The target was a viral minor tail protein, or possibly one domain of it, and the binder was a 124-residue nanobody.

Target sequence: MSVSINIGHTPNYATVYVGSLRLEFSYQTVIAFYGPDDSAVSVNAWGPTTGKHLNRVDGGDKANRVERDEFTRRLDAQLSKIGLS

Starting nanobody: QVQLVESGGGLVQAGDSLRVSCAGSGFTFSMAGLGWFRQAPGKEREFVASIYNKENINYADSVRGRFTISRDNAESMMYLQMNSLKPEDTAVYYCAAARWPPDDVENLSEYHYWGQGTQVTVSS

Co-folded model of the target and the binder:
Amino acid sequence: MSVSINIGHTPNYATVYVGSLRLEFSYQTVIAFYGPDDSAVSVNAWGPTTGKHLNRVDGGDKANRVERDEFTRRLDAQLSKIGLS
Amino acid sequence: QVQLVESGGGLVQAGDSLRVSCAGSGFTFSMAGLGWFRQAPGKEREFVASIYNKENINYADSVRGRFTISRDNAESMMYLQMNSLKPEDTAVYYCAAARWPPDDVENLSEYHYWGQGTQVTVSS
Repeated sequence: MSVSINIGHTPNYATVYVGSLRLEFSYQTVIAFYGPDDSAVSVNAWGPTTGKHLNRVDGGDKANRVERDEFTRRLDAQLSKIGLS
Repeated sequence: QVQLVESGGGLVQAGDSLRVSCAGSGFTFSMAGLGWFRQAPGKEREFVASIYNKENINYADSVRGRFTISRDNAESMMYLQMNSLKPEDTAVYYCAAARWPPDDVENLSEYHYWGQGTQVTVSS
């Protein structure tokens, strides 16, 4: 299983690849994931900077964002599929 | 099972407009990086256009200003509006999808799913 990180020009924003899973981080928190079976973007439960990071991910399509409890449950399911939770 | 199905191809005259469509199923369409590629007889498959969201849309130089890519996530559809068509636009047009936004939108290997193609023929 390969793991890599891409840190671009956007402060406190990083993309992490873990096998077949791609994760978007705002600071130390996963705000979006792209998995083999499921993908989601979180609602903004933080402040304006994370709001900008989220807009970078989905262009501001807030209607399709997922509440934190559901987001975390679905992310954990994808992590479990690749052996990390 | 993942499917991408193109439609809307046909025979038109130079200067005409044509719209091709791609229906996607079996994956998270709204989070996919989407693209159109084309292949003329005897040539390599080449990039035409890509879309992730309204702030991430790309075009090959040969089609910029004439073609418009769009997507409708609610209907799981991608479109390519082709205006001012030229005989050199004659090709099979392929729909492609990546499970996440590609780093290099023109690189065929970054796209995980492909349609069977739809023929567009532009007569002079």

The site centred on the target's strand residues Y17, L21, R22, Y34, G35 and D38 to V41. It was bordered by loop residues S20, P36, G59 and N64 and by a helical stretch from R56 to D58. The nanobody met it with T28 and M31 of CDR1, Y52 of CDR2, and R99, W100 and P101 of CDR3. Numbering is sequential along each chain and follows no antibody scheme. All structures and outcomes here came from computed predictions, not from measurements of binding.

## Trial 1: Position 55

E55->R left predicted binding about the same. The binder's glutamate in CDR2 had no steady contact with the target, and arginine only grazed target G59. Reversing the charge probably mattered little so far out on the rim, and the starting design was kept.

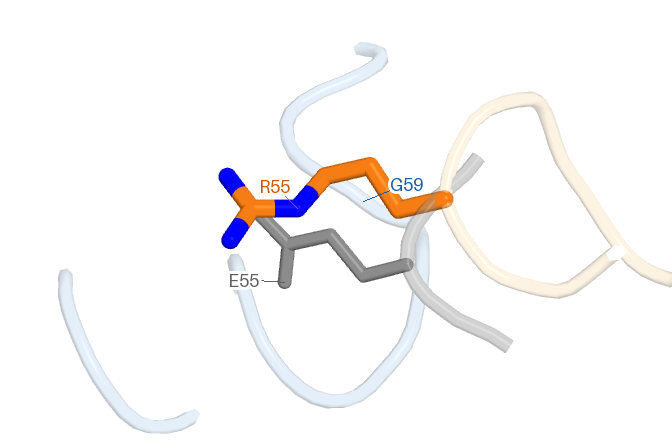
E55->R near target G59, with the old side chain in gray, the new one in orange and target residues in blue. These views use one predicted model apiece and draw its polar contacts as dashes; a bond that most other predictions lack is treated as absent in the text.

## Trial 2: Position 28

T28->H was predicted to weaken binding. The binder's threonine had rested against target S39, whereas the histidine variant could not be placed reliably on the target. The larger ring may have suited this spot less well, and threonine stayed.

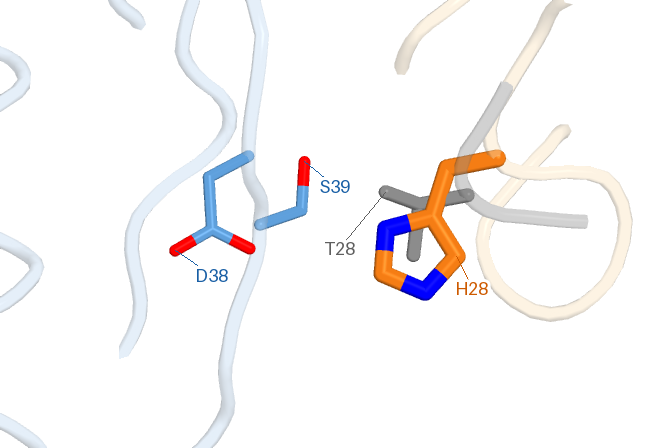
T28->H beside target D38 and S39.

## Trial 3: Position 100

With W100->M, predicted affinity fell sharply. The binder's tryptophan had lain against target Y17, R22 and Y34, where a broad ring can meet both aromatic and arginine side chains. Flexible methionine offers no such flat face, which may explain why no dependable complex emerged. The change was dropped.

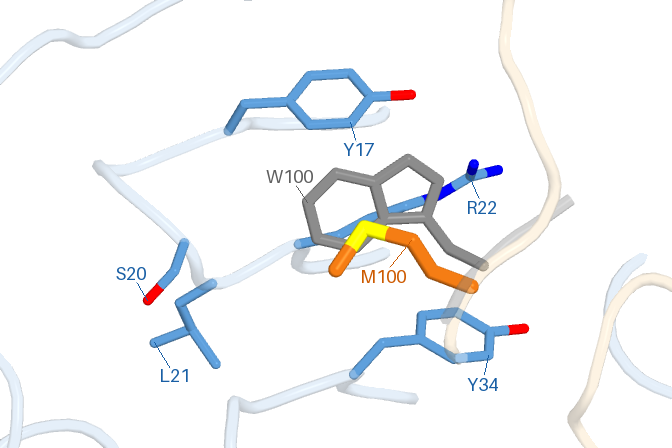
W100->M among target Y17, S20, L21, R22 and Y34.

## Trial 4: Positions 101 and 103

P101->T/D103->I was far inferior by the score and was discarded. The binder's P101 had touched target Y34 and made a backbone hydrogen bond to target R22, while its D103 only brushed target Y17. The variant's placement was uncertain. Losing proline's rigidity could have unsettled CDR3, but the effects of the two changes could not be separated.

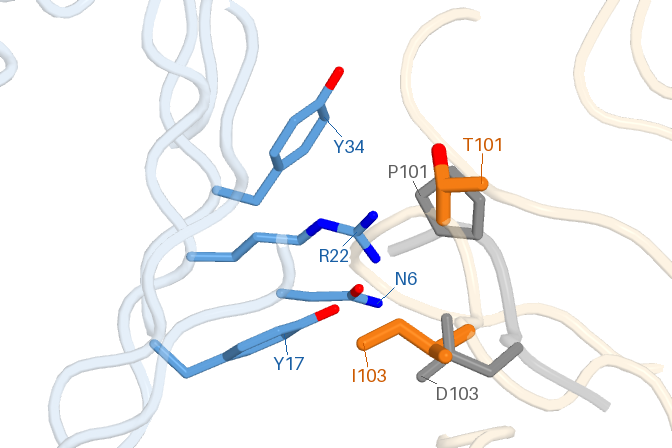
P101->T/D103->I with target N6, Y17, R22 and Y34.

## Trial 5: Position 31

M31->I was predicted to impair binding severely. The binder's methionine had nestled among target Y34, S39, A40 and V41, and with isoleucine no clear binding arrangement was found. Both are hydrophobic, so the fit probably depended on methionine's long, unbranched shape as well. Methionine was retained.

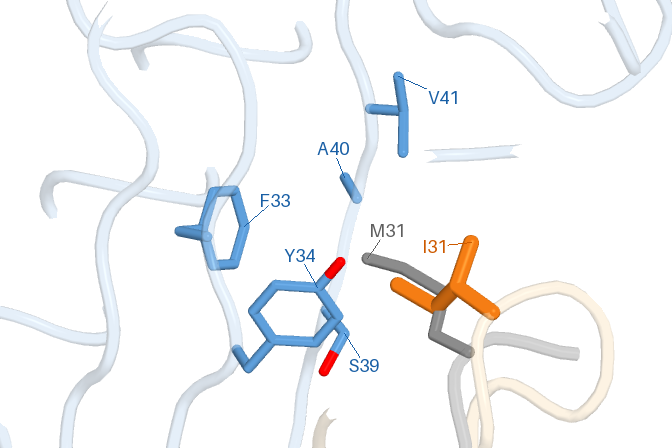
M31->I with target F33, Y34, S39, A40 and V41.

## Trial 6: Position 99

R99->W was predicted to strengthen binding. The binder's arginine had hydrogen-bonded to the backbone of target S20. Tryptophan preserved that link and also lay across target Y34, G35 and P36, a surface suited to a flat ring because glycine leaves the backbone exposed.

Elsewhere, binder W100 gained contact with target L21, and binder Y113 hydrogen-bonded to the backbone of target P36. The fuller packing was a likely source of the gain, and this variant became the best design so far.

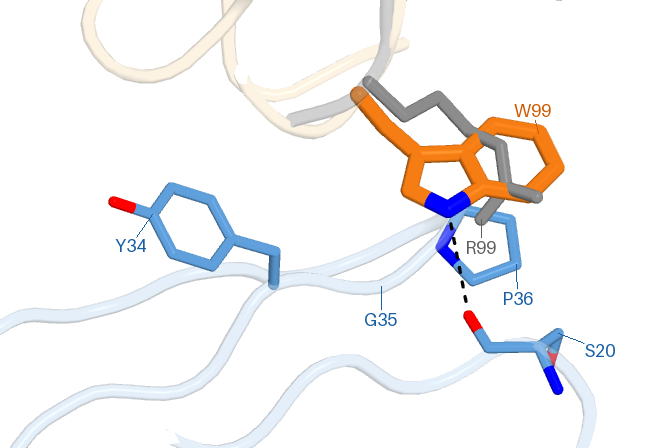
R99->W with target S20, Y34, G35 and P36.

## Trial 7: Positions 101 and 103

The modelled interaction got much weaker with P101->E/D103->E. Binder P101 had still been engaging target R22 and Y34, with binder D103 lightly touching target Y17 and R22. Although glutamate can pair with arginine, the variant had no trustworthy placement and was set aside. Proline's loss was again a plausible cause, though it was not tested alone.

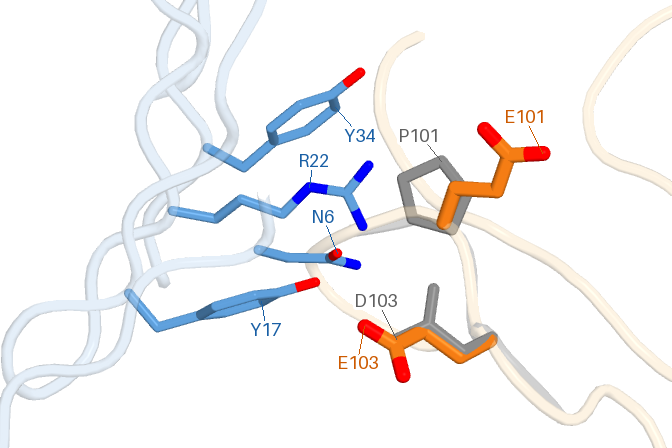
P101->E/D103->E, with the variant laid onto the earlier design's pose near target N6, Y17, R22 and Y34.

## Trial 8: Positions 100 and 103

W100->F/D103->N brought a steep fall in predicted affinity and was not kept. The binder's tryptophan had spanned target Y17, S20, L21, R22 and Y34, while its aspartate made only glancing contact. The variant could not be positioned with confidence. Together with the methionine result, this suggested a need for tryptophan's large ring system, although the change at 103 may have contributed.

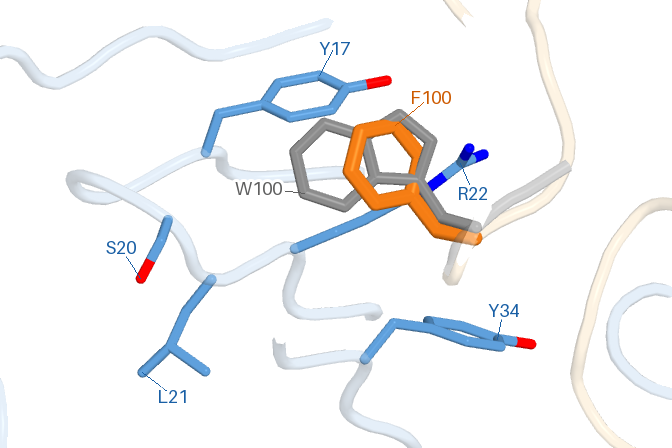
W100->F among target Y17, S20, L21, R22 and Y34.

## Trial 9: Position 30

S30->R was superior by the score. The binder's short serine in CDR1 had made no lasting contact, but arginine reached target N64 and rested against it. The added length seemed to widen the interface. The change joined W99 in the best design so far.

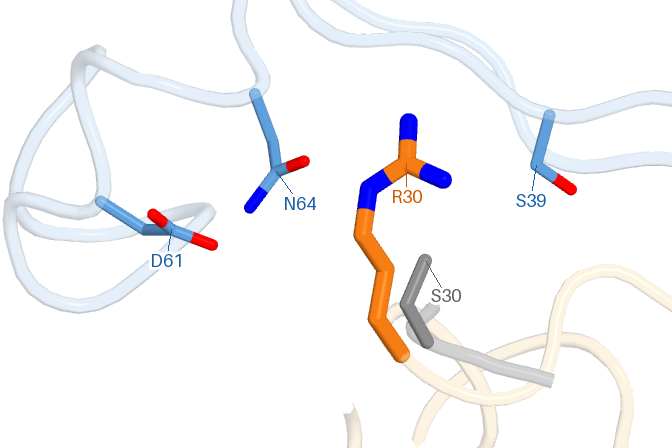
S30->R with target S39, D61 and N64.

## Trial 10: Positions 28 and 30

T28->S/R30->S was predicted to weaken binding greatly. By this stage binder T28 both touched target S39 and hydrogen-bonded to its backbone, whereas serine only skimmed target D38 and S39. Restoring serine at 30 also gave up the contact with target N64. Either loss, or both, could have caused the decline, and T28 and R30 remained.

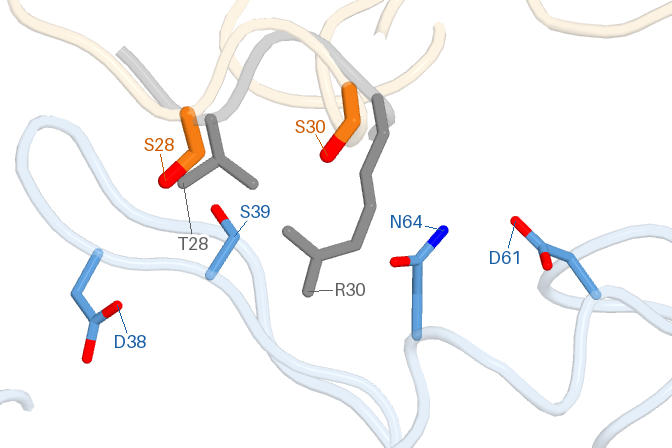
T28->S/R30->S with target D38, S39, D61 and N64.

## Trial 11: Position 31

Predicted affinity dropped a long way with M31->N. The binder's asparagine still touched target Y34 and S39 and formed hydrogen bonds to the side chain and backbone of S39, but it lacked methionine's contacts with target A40 and V41.

Binder D103 gained a salt bridge to target R22, while binder T28 lost its hold on target S39 and binder W99 lost its hydrogen bond to target S20. The new polar links apparently could not make up for these losses. As with isoleucine, the result pointed to methionine's particular fit, and the change was rejected.

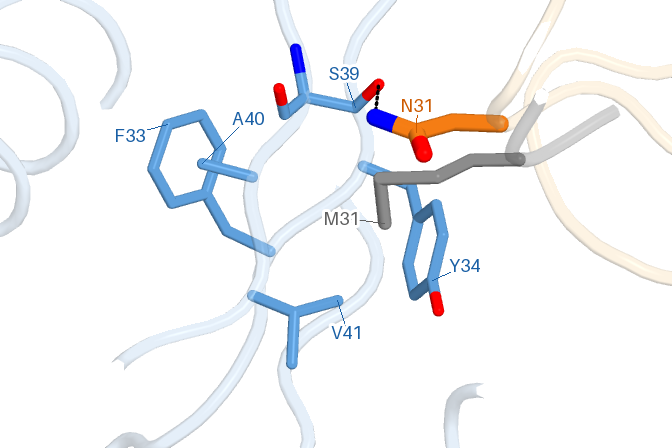
M31->N with target F33, Y34, S39, A40 and V41.

## Trial 12: Positions 52 and 103

Y52->K/D103->G was predicted to improve binding. The binder's Y52 had hydrogen-bonded to target Y34 and the backbone of target V57, yet lysine merely brushed V57. Binder D103, by then hydrogen-bonded to target Y17, gave way to a glycine with no steady contact.

The contacts did not explain the gain, and neither change could be credited alone. Both were carried into the best design so far.

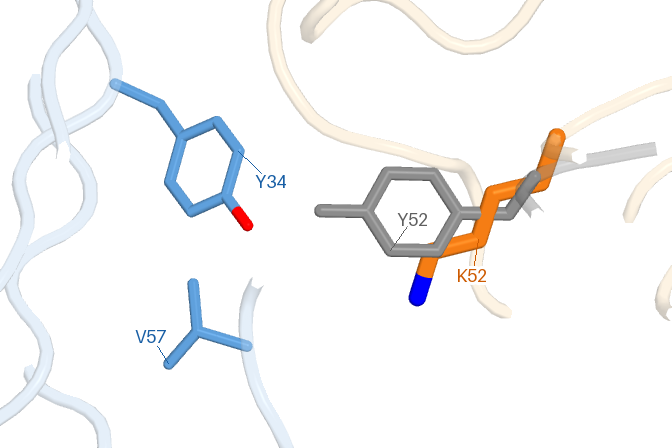
Y52->K with target Y34 and V57.

## Trial 13: Positions 26 and 28

G26->A/T28->I made the modelled interaction far weaker. Binder G26 had been just within reach of target P36 and D37, and binder T28 had been anchored to target S39. No reliable complex was obtained for the variant. Isoleucine lacks threonine's hydroxyl and alanine restricts the backbone more than glycine, so either might have disturbed CDR1. Neither was adopted.

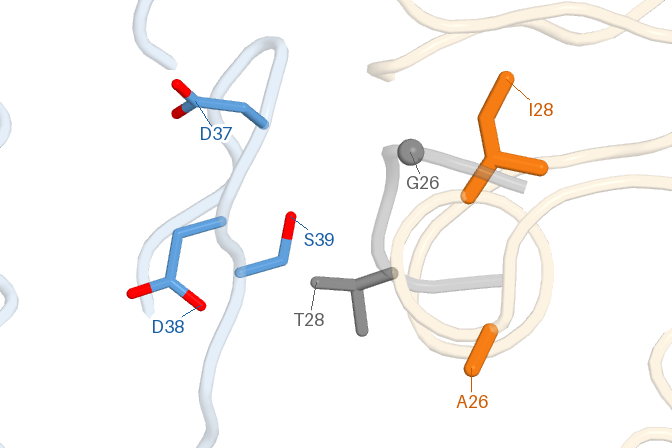
G26->A/T28->I, with the variant laid onto the earlier design's pose near target D37, D38 and S39.

## Trial 14: Position 99

W99->Q was predicted to impair binding heavily. The binder's glutamine hydrogen-bonded to the backbones of target S20, Y34 and G35, but of tryptophan's packing against S20, Y34, G35 and P36, only that with G35 survived. Binder Y113 also lost its hydrogen bond to target P36. Covering this patch with a ring appeared to matter more than adding polar links, so tryptophan stayed.

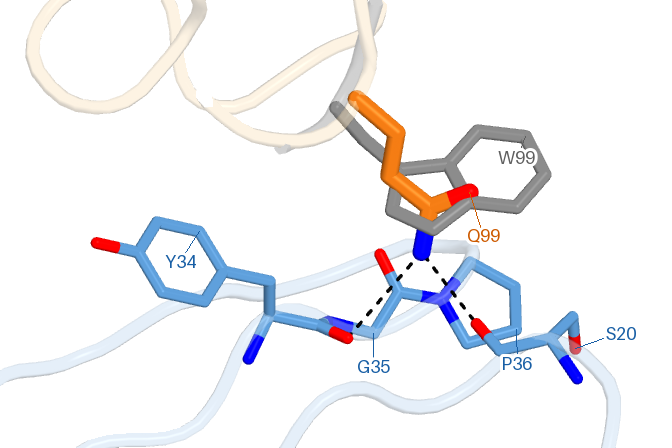
W99->Q with target S20, Y34, G35 and P36.

## Trial 15: Position 28

T28->H, now made in the updated design, ranked far lower by the score. The binder's histidine kept threonine's contact and backbone hydrogen bond with target S39, and added a hydrogen bond to target D38. These contacts did not account for the fall, but its direction agreed with trial 2. Threonine was kept.

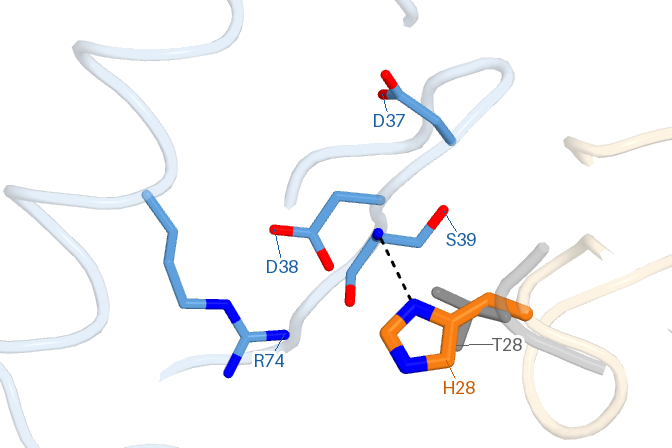
T28->H with target D37, D38, S39 and R74.

## Trial 16: Positions 30 and 99

Predicted affinity rose with R30->F/W99->Y. The binder's F30 stayed against target N64, though without the backbone hydrogen bond that arginine had by then formed. Binder Y99 packed less against target S20 than tryptophan had, but kept the hydrogen bond to its backbone and still covered target Y34, G35 and P36.

Binder K52 gained a hydrogen bond to the backbone of target R56, while binder Y113 lost its bond to target P36. Both new rings seemed to suit their surfaces, although the gain could not be assigned to either. Both changes were kept.

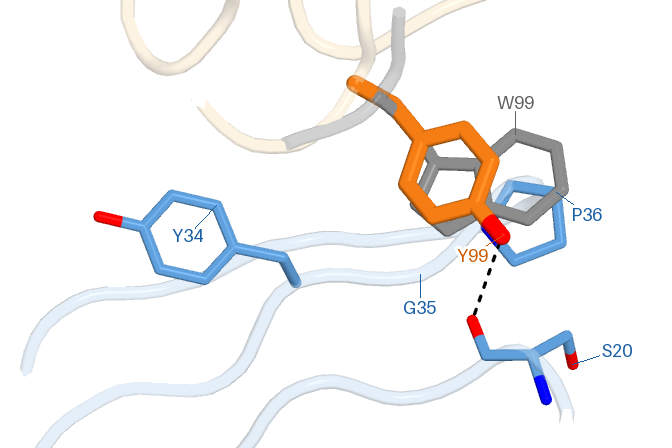
W99->Y with target S20, Y34, G35 and P36.

## What the target favored

The best design overall came from trial 16 and differed from the start by S30->F/Y52->K/R99->Y/D103->G. It was far superior to the starting nanobody by the score, and its interface was predicted with confidence.

Final nanobody: QVQLVESGGGLVQAGDSLRVSCAGSGFTFFMAGLGWFRQAPGKEREFVASIKNKENINYADSVRGRFTISRDNAESMMYLQMNSLKPEDTAVYYCAAAYWPPGDVENLSEYHYWGQGTQVTVSS

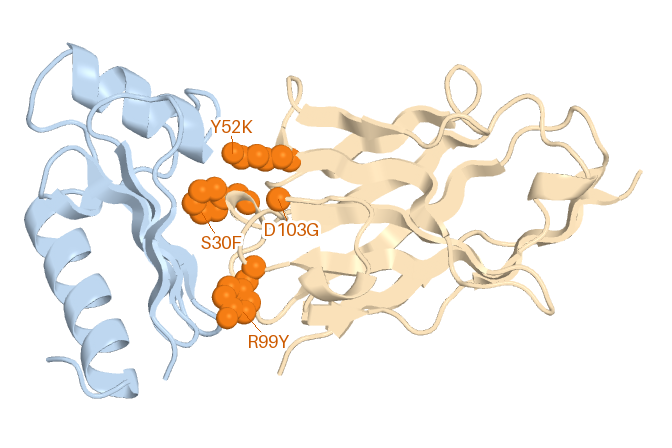
The whole final complex, with the target in pale blue, the binder in pale orange and side chains that differ from the start as orange spheres.

The predictions favored a binder that surrounded target Y34 with aromatic and hydrophobic side chains. In CDR3, this meant tyrosine or tryptophan at 99, covering target Y34 to P36 and bonding to the S20 backbone. It also meant tryptophan at 100, against target Y17, S20, L21, R22 and Y34. Proline at 101 met target R22 and Y34, and both variants that replaced it fared badly, though each also changed 103.

In CDR1, the predictions favored threonine at 28 against target S39, methionine at 31 reaching target A40 and V41, and a side chain at 30 large enough to meet target N64, such as phenylalanine or arginine. Lysine at 52 and glycine at 103 were favored as a pair, while the charge at 55 made little difference.

The predictions argued against shrinking W100, putting a branched or short polar residue at 31, placing histidine at 28, or giving up the ring at 99. At all of 28, 31 and 99, a replacement that added hydrogen bonds still lowered predicted affinity, which suggested that close-fitting shape counted for more on this surface.